# Design review of a nanobody against a NifU family protein

The target is the SUF system NifU family Fe-S cluster assembly protein from Hydrogenedentes bacterium, possibly a single domain of it.

Target sequence: MADSRNLYEQVILDHNKNPRNYGKPAAADTIIDGLNPLCGDSFKIYVAFQNDVIECLHFEGDGCALSKASASLMTVLLEGKTREAALELEEALAAMLKSSPDTPVDESILGPLAAFSGVREYPTRIKCVMVAWQALAAAFSNRR

Starting nanobody, numbered sequentially along its chain: EVQLVESGGGLVQAGGSLRLSCVASGIITLVGKLAWYRQPPGNERDWVATIGGSITNYADSVKGRFTVSRDNAKNTLYLQMNSLEPEDTATYYCWDLLYNIWGQGTLVTVSS

Computed backbone of the complex, before any changes:
Amino acid sequence: MADSRNLYEQVILDHNKNPRNYGKPAAADTIIDGLNPLCGDSFKIYVAFQNDVIECLHFEGDGCALSKASASLMTVLLEGKTREAALELEEALAAMLKSSPDTPVDESILGPLAAFSGVREYPTRIKCVMVAWQALAAAFSNRR
Amino acid sequence: EVQLVESGGGLVQAGGSLRLSCVASGIITLVGKLAWYRQPPGNERDWVATIGGSITNYADSVKGRFTVSRDNAKNTLYLQMNSLEPEDTATYYCWDLLYNIWGQGTLVTVSS
Repeated sequence: MADSRNLYEQVILDHNKNPRNYGKPAAADTIIDGLNPLCGDSFKIYVAFQNDVIECLHFEGDGCALSKASASLMTVLLEGKTREAALELEEALAAMLKSSPDTPVDESILGPLAAFSGVREYPTRIKCVMVAWQALAAAFSNRR
Repeated sequence: EVQLVESGGGLVQAGGSLRLSCVASGIITLVGKLAWYRQPPGNERDWVATIGGSITNYADSVKGRFTVSRDNAKNTLYLQMNSLEPEDTATYYCWDLLYNIWGQGTLVTVSS
């Protein structure tokens, strides 16, 4: 039987150890600060646009394993997407993290972000997962 | 059990064309950033092209001759290679940046 949980755990470990799009890029239109003082997470997020499309999305900083892996996944999933698509995915991630741990996760919507479903049992860790996403969403618009 | 599988390589004369395919198997859908790399005989793996969402990027050496695309319904990444030159001889690999997985490669040989 396929065990997607094992795959997702390895994705989190890999993105923490080998973060994608890490470091200050050559150029950015916007620099966004993400802070979670409870875990000591402190990130800078670098965004460049081509029209309404996120052409470049980088990050750097310090954080726990969950916050780094989440920021790394965010950059890969959102590069090439519009602001609207980015806000929709942030909203879907937030909704999953707020749901009961017993609620099934829709992997067709969340894809590899389903890896964070176990965090629902640890409310303080939800902020670790969301810090980069919430900073980006706030910068793009009101997240309504 | 998660694999990327390239196909479409072969022997072609200079000036010819080939289309490479890369299919993801298992439980993953190709949703992130995808790339083509190539490894010429006796050399290191070189970047060829990247596709993420609607944005494509190419190495200078292949610009105008190669086109990367994907078919989300078939969960397949493509590389259309036109005006092939002997310098394009290499094993071509696809790479999924999100999952950090590589295919096993497909050999392209361009003869003069």

All structures and changes in binding described here come from prediction, not measurement.

Trial 1. G32D with L98R gives a poorer predicted binder than the starting design, which remains the running best. In CDR3, L98 rests against the target's L73, V76, L77 and P112, while G32 in CDR1 only grazes target V76. The variant cannot be placed reliably. Both swaps bring charge toward a hydrophobic patch, a plausible cost that cannot be assigned to either alone.

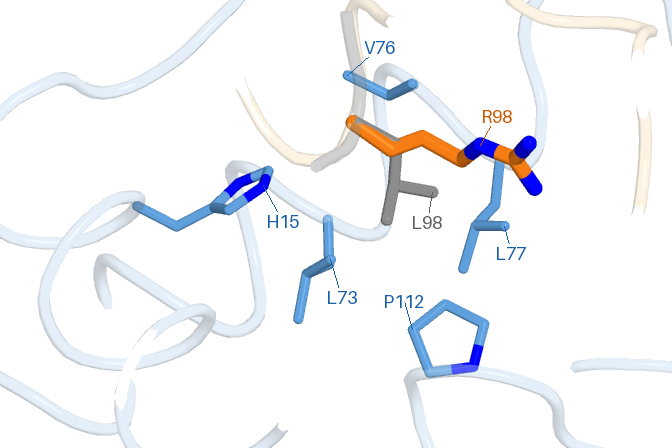
L98R is overlaid on the earlier pose near target H15, L73, V76, L77 and P112, with the old side chain gray, the new one orange and target residues blue. These views use one predicted model apiece and draw its polar contacts as dashes; the text follows the consensus of the predictions, so the two can differ.

Trial 2. With L97F and L98Y, predicted affinity falls. The backbones of these CDR3 leucines hydrogen-bond to target R20, and that of L98 also to target H15. The aromatic pair yields no dependable pose, perhaps because the rings fit poorly where the loop sits so close.

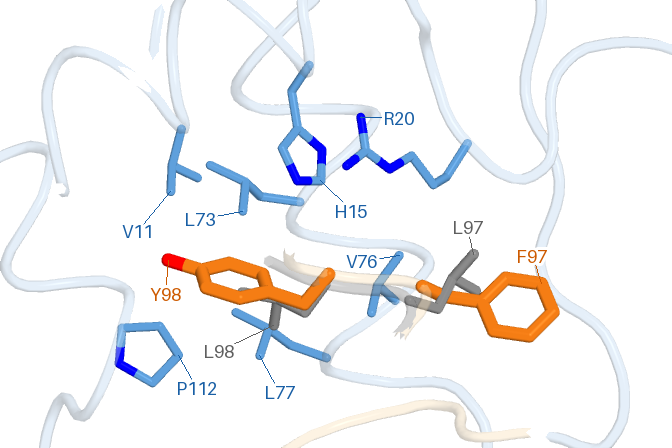
L97F and L98Y are shown with target H15, R20, L73 and V76.

Trial 3. N100Y is disfavored by the calculation. N100 in CDR3 only brushes the target's D14 and R20, yet tyrosine leaves the binding position uncertain. Such light contacts do not explain the loss.

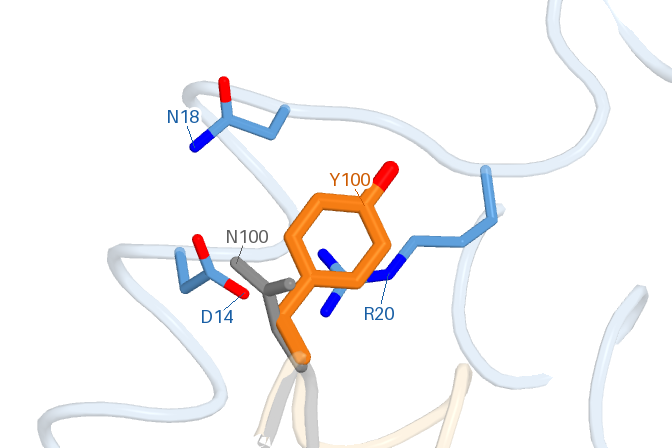
N100Y is shown with target D14, N18 and R20.

Trial 4. Predicted affinity drops with L97G and Y99V. L97 lies against target R20, and Y99 covers the target's L7, V11 and P112. No convincing complex emerges for the variant. Both swaps remove packing surface, and glycine may also loosen CDR3.

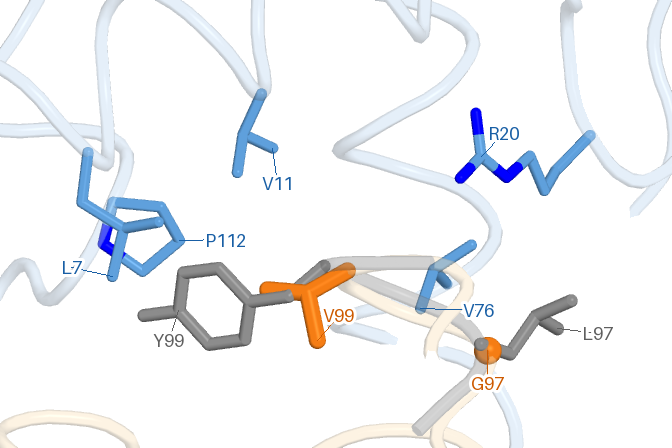
L97G and Y99V are shown with target L7, V11, R20 and P112.

Trial 5. I55L makes a better predicted binder and becomes the running best. In CDR2, isoleucine contacts the target's V53 and G80, and leucine keeps these while reaching target E55. Moving the branch farther from the backbone probably suits this target strand.

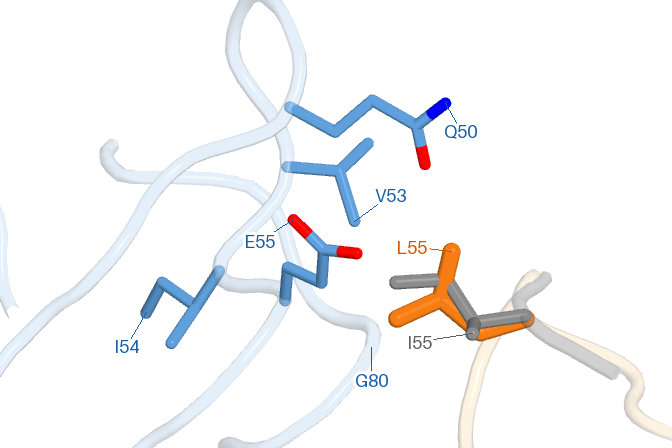
I55L is shown with target V53, E55 and G80.

Trial 6. G52T leaves predicted affinity about unchanged and is not kept. Like glycine, threonine at this CDR2 position only skims the target's E79 and G80. It adds no firm contact, and the binder's S54 loses a hydrogen bond to the backbone of target G80.

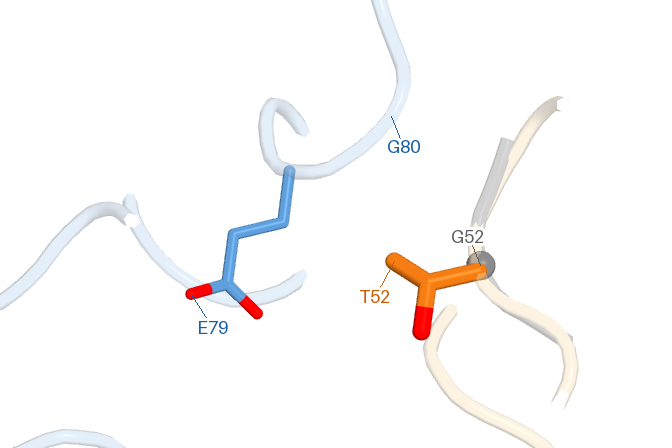
G52T is shown with target E79 and G80.

Trial 7. V31I with N57K is favored by the calculation, and both enter the running best. Binder residue 31 shifts its packing from target P112 to L77. In CDR2, N57 has no lasting contact, whereas lysine just reaches target E55. Better hydrophobic fit or charge attraction could be responsible. The gain comes although the binder's L55 loses contact with target V53 and G80, and its L98 loses the hydrogen bond to target R20.

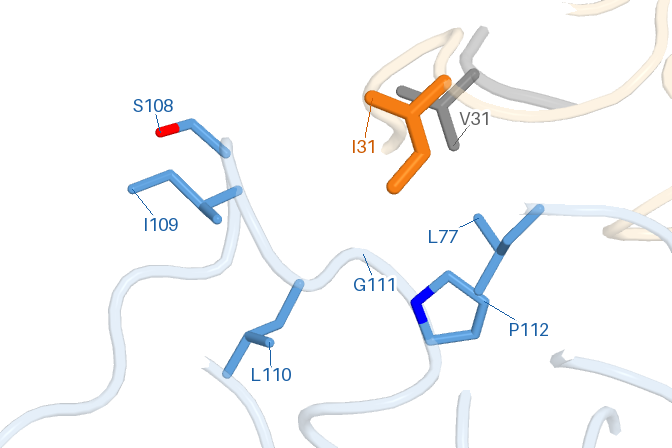
V31I is shown with target L77 and P112.

Trial 8. K33R is a poorer predicted binder than the running best. Lysine and arginine at this CDR1 position both form a salt bridge with target E79, so the contacts offer no explanation.

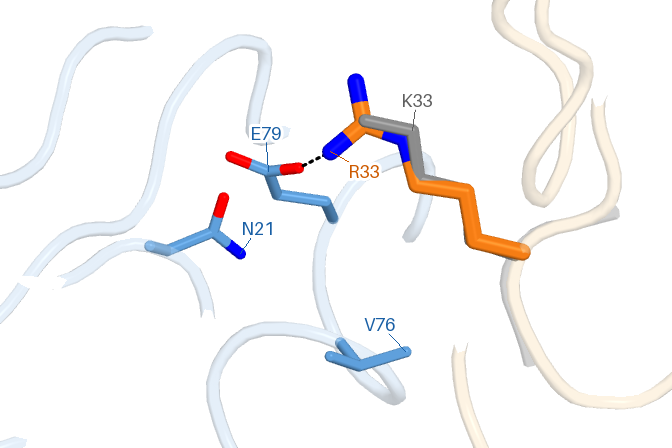
K33R is shown with target N21, V76 and E79.

Trial 9. Predicted affinity falls with G52R and S54E. R52 gains a hydrogen bond to target N21 and a salt bridge with target E79, but the binder's K33 loses its own bridge to E79 and ends up near the like-charged target K81. Binder E54 gives up serine's hydrogen bonds to target G80, and binder I31 leaves target L77. The new contacts appear to displace useful ones.

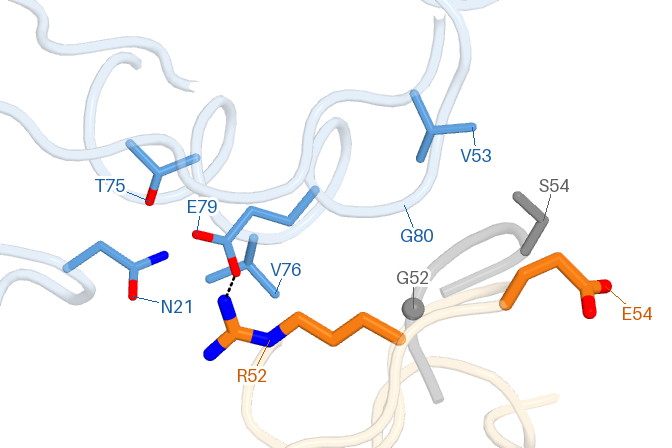
G52R and S54E are shown with target N21, E79 and G80.

Trial 10. L97D with L98F is strongly disfavored by the calculation. In the running best, L97 packs against the target's R20 and V76, and L98 against its V76, L77 and P112. Aspartate might seem a good partner for R20, but the variant has no credible pose. Lost hydrophobic contact at 97 or an ill-fitting ring at 98 could be the cause.

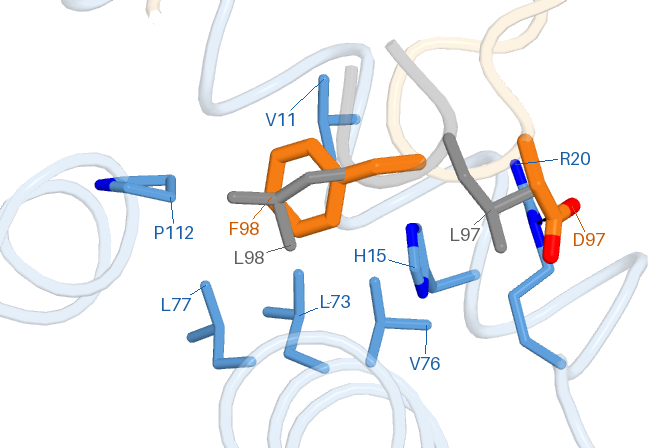
L97D and L98F are shown with target H15, R20, V76 and L77.

Trial 11. With K33R and G52V together, predicted affinity rises, and this becomes the running best. R33 keeps the salt bridge to target E79, and V52 packs against that residue, which glycine hardly reaches. Binder L55 regains target V53, and binder L98 recovers its hydrogen bond to target R20 while leaving L77. The binder's S54 loses its hydrogen bonds to target G80. Since K33R alone is disfavored in trial 8, valine supplies the gain in this pairing, probably through compact packing. Its effect beside K33 is untested.

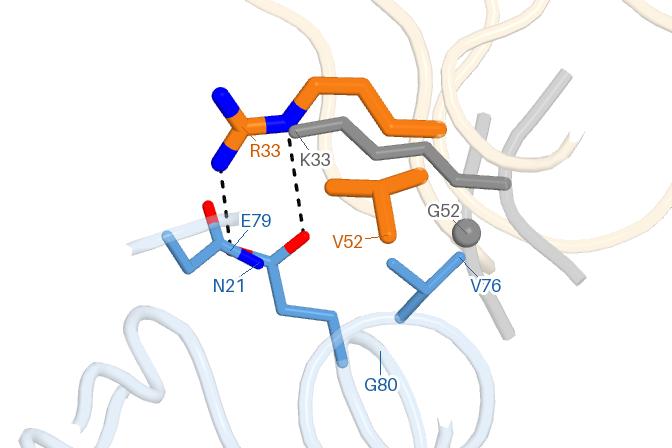
K33R and G52V are shown with target N21, E79 and G80.

Trial 12. L98D is a much poorer predicted binder. Leucine contacts the target's V76 and P112 and hydrogen-bonds through its backbone to H15 and R20, while aspartate gives no trustworthy placement. Burying a carboxylate against nonpolar residues is the likely penalty.

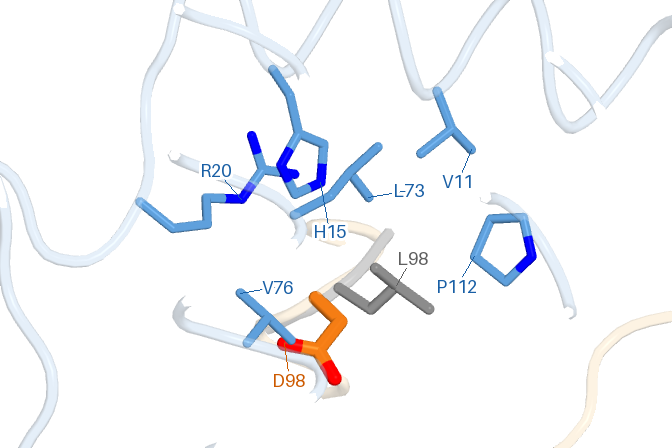
L98D is overlaid on the earlier pose near target H15, R20, V76 and P112.

Trial 13. Predicted affinity falls sharply with R33E and L55K. Binder R33 pairs with target E79, and binder L55 lies on target V53 and E55. The variant's pose is unresolved. Glutamate would be expected to repel E79, and lysine may replace leucine's packing poorly, but their effects are not separated.

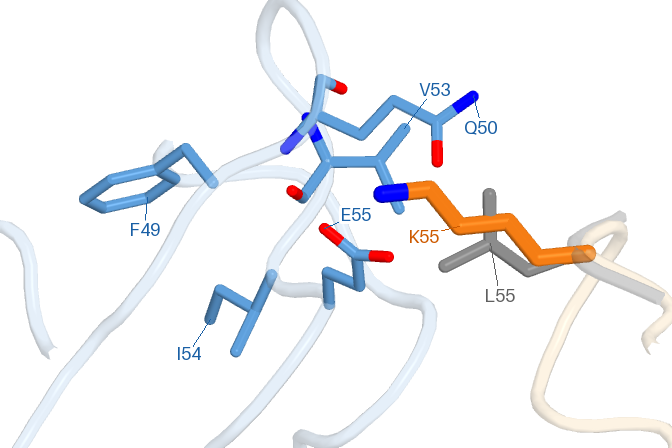
L55K is overlaid on the earlier pose near target V53, I54 and E55.

Trial 14. The calculation heavily disfavors L97F. Phenylalanine keeps leucine's backbone hydrogen bond to target R20 and its packing on R20 and V76, and adds target N21. The binder's L98 also picks up target L73 and L77. The contacts do not account for the loss, and show that touching more of the target need not help.

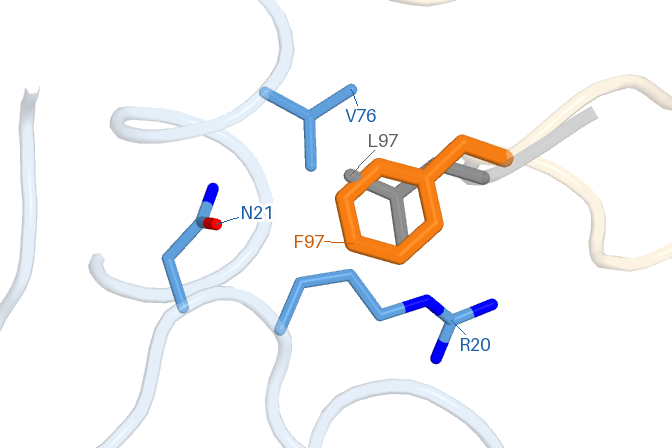
L97F is shown with target R20, N21 and V76.

Trial 15. G53R lowers predicted affinity by a wide margin. This CDR2 glycine only grazes target G80. Arginine hydrogen-bonds to the backbone of target L77 and presses against G80 and K81, putting its positive charge beside that lysine's. Repulsion, or the loss of glycine's backbone freedom, may outweigh the new bond.

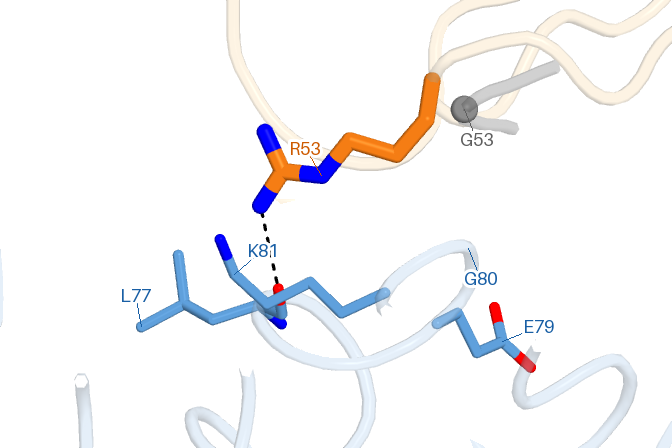
G53R is shown with target L77, G80 and K81.

Trial 16. L98I gives a far poorer predicted binder. Isoleucine retains the backbone hydrogen bonds to target H15 and R20 and the packing on V76 and P112, and adds L77. Nothing in these contacts explains the drop, which suggests that leucine's particular shape matters here.

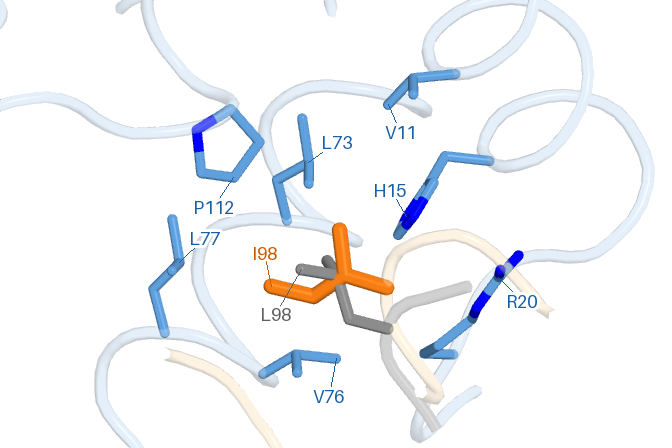
L98I is shown with target H15, R20, V76, L77 and P112.

Trial 17. With L55W, predicted affinity falls steeply. Leucine rests on target V53 and E55, whereas tryptophan holds no consistent contact, although the binder's L98 regains target L77. The large ring probably cannot settle against this strand.

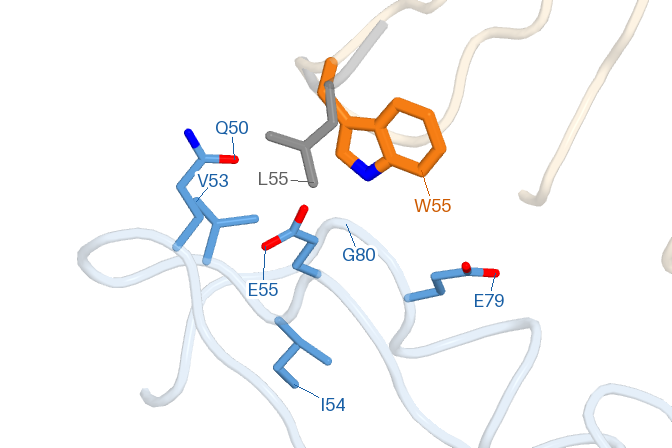
L55W is shown with target Q50, V53 and E55.

Trial 18. L98W with N100G is strongly disfavored by the calculation. The swaps replace the leucine on target V76 and P112 and the asparagine lightly touching target D14 and R20, and no reliable pose results. Poor fit of tryptophan would agree with the other trials at 98, though glycine may contribute.

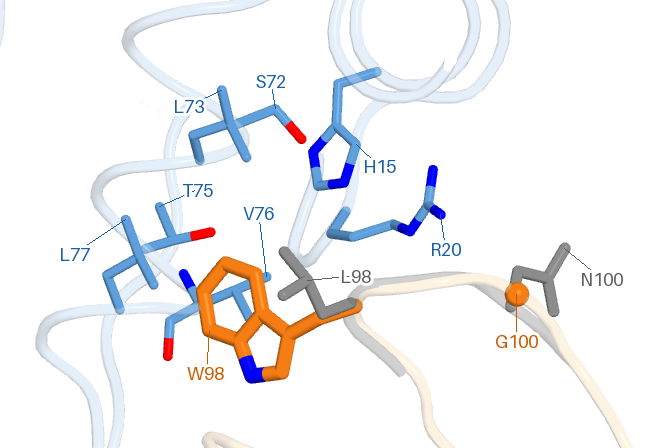
L98W and N100G are overlaid on the earlier pose near target H15, R20, V76 and L77.

The best design overall comes from trial 11 and carries V31I, K33R, G52V, I55L and N57K. It is a far better predicted binder than the start, with moderate confidence in the modelled interface.

Final nanobody: EVQLVESGGGLVQAGGSLRLSCVASGIITLIGRLAWYRQPPGNERDWVATIVGSLTKYADSVKGRFTVSRDNAKNTLYLQMNSLEPEDTATYYCWDLLYNIWGQGTLVTVSS

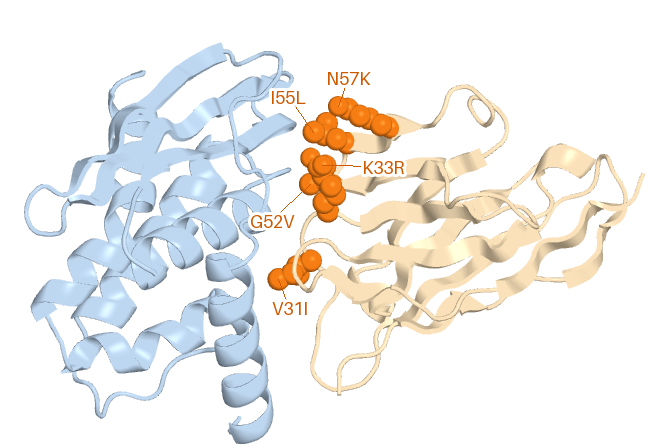
The final complex has the target in pale blue, the binder in pale orange and side chains that differ from the start as orange spheres.

The predictions favor leucines at binder positions 97 and 98, packing around target R20, V76 and P112, with backbone hydrogen bonds to target H15 and R20. Every variant that replaces either is disfavored, even the conservative L98I. In the final model, the binder's Y99, I28 and framework V2 cover target L7, with Y99 also on target V11. Binder I27 meets target D3 and S4, and binder I31 meets target L77.

On the target's acidic side, the predictions favor a positive residue at binder 33 facing E79, with arginine favored only alongside a compact valine at 52. They also favor leucine at binder 55 on target V53 and E55, and retain K57, which forms a salt bridge with E55 in the final model. They argue against charge or aromatic bulk at binder 97 and 98, tryptophan at 55, tyrosine at 100, and arginine at 53 beside target K81. Modest aliphatic side chains and complementary charges fare better in these calculations than large side chains that merely add contacts.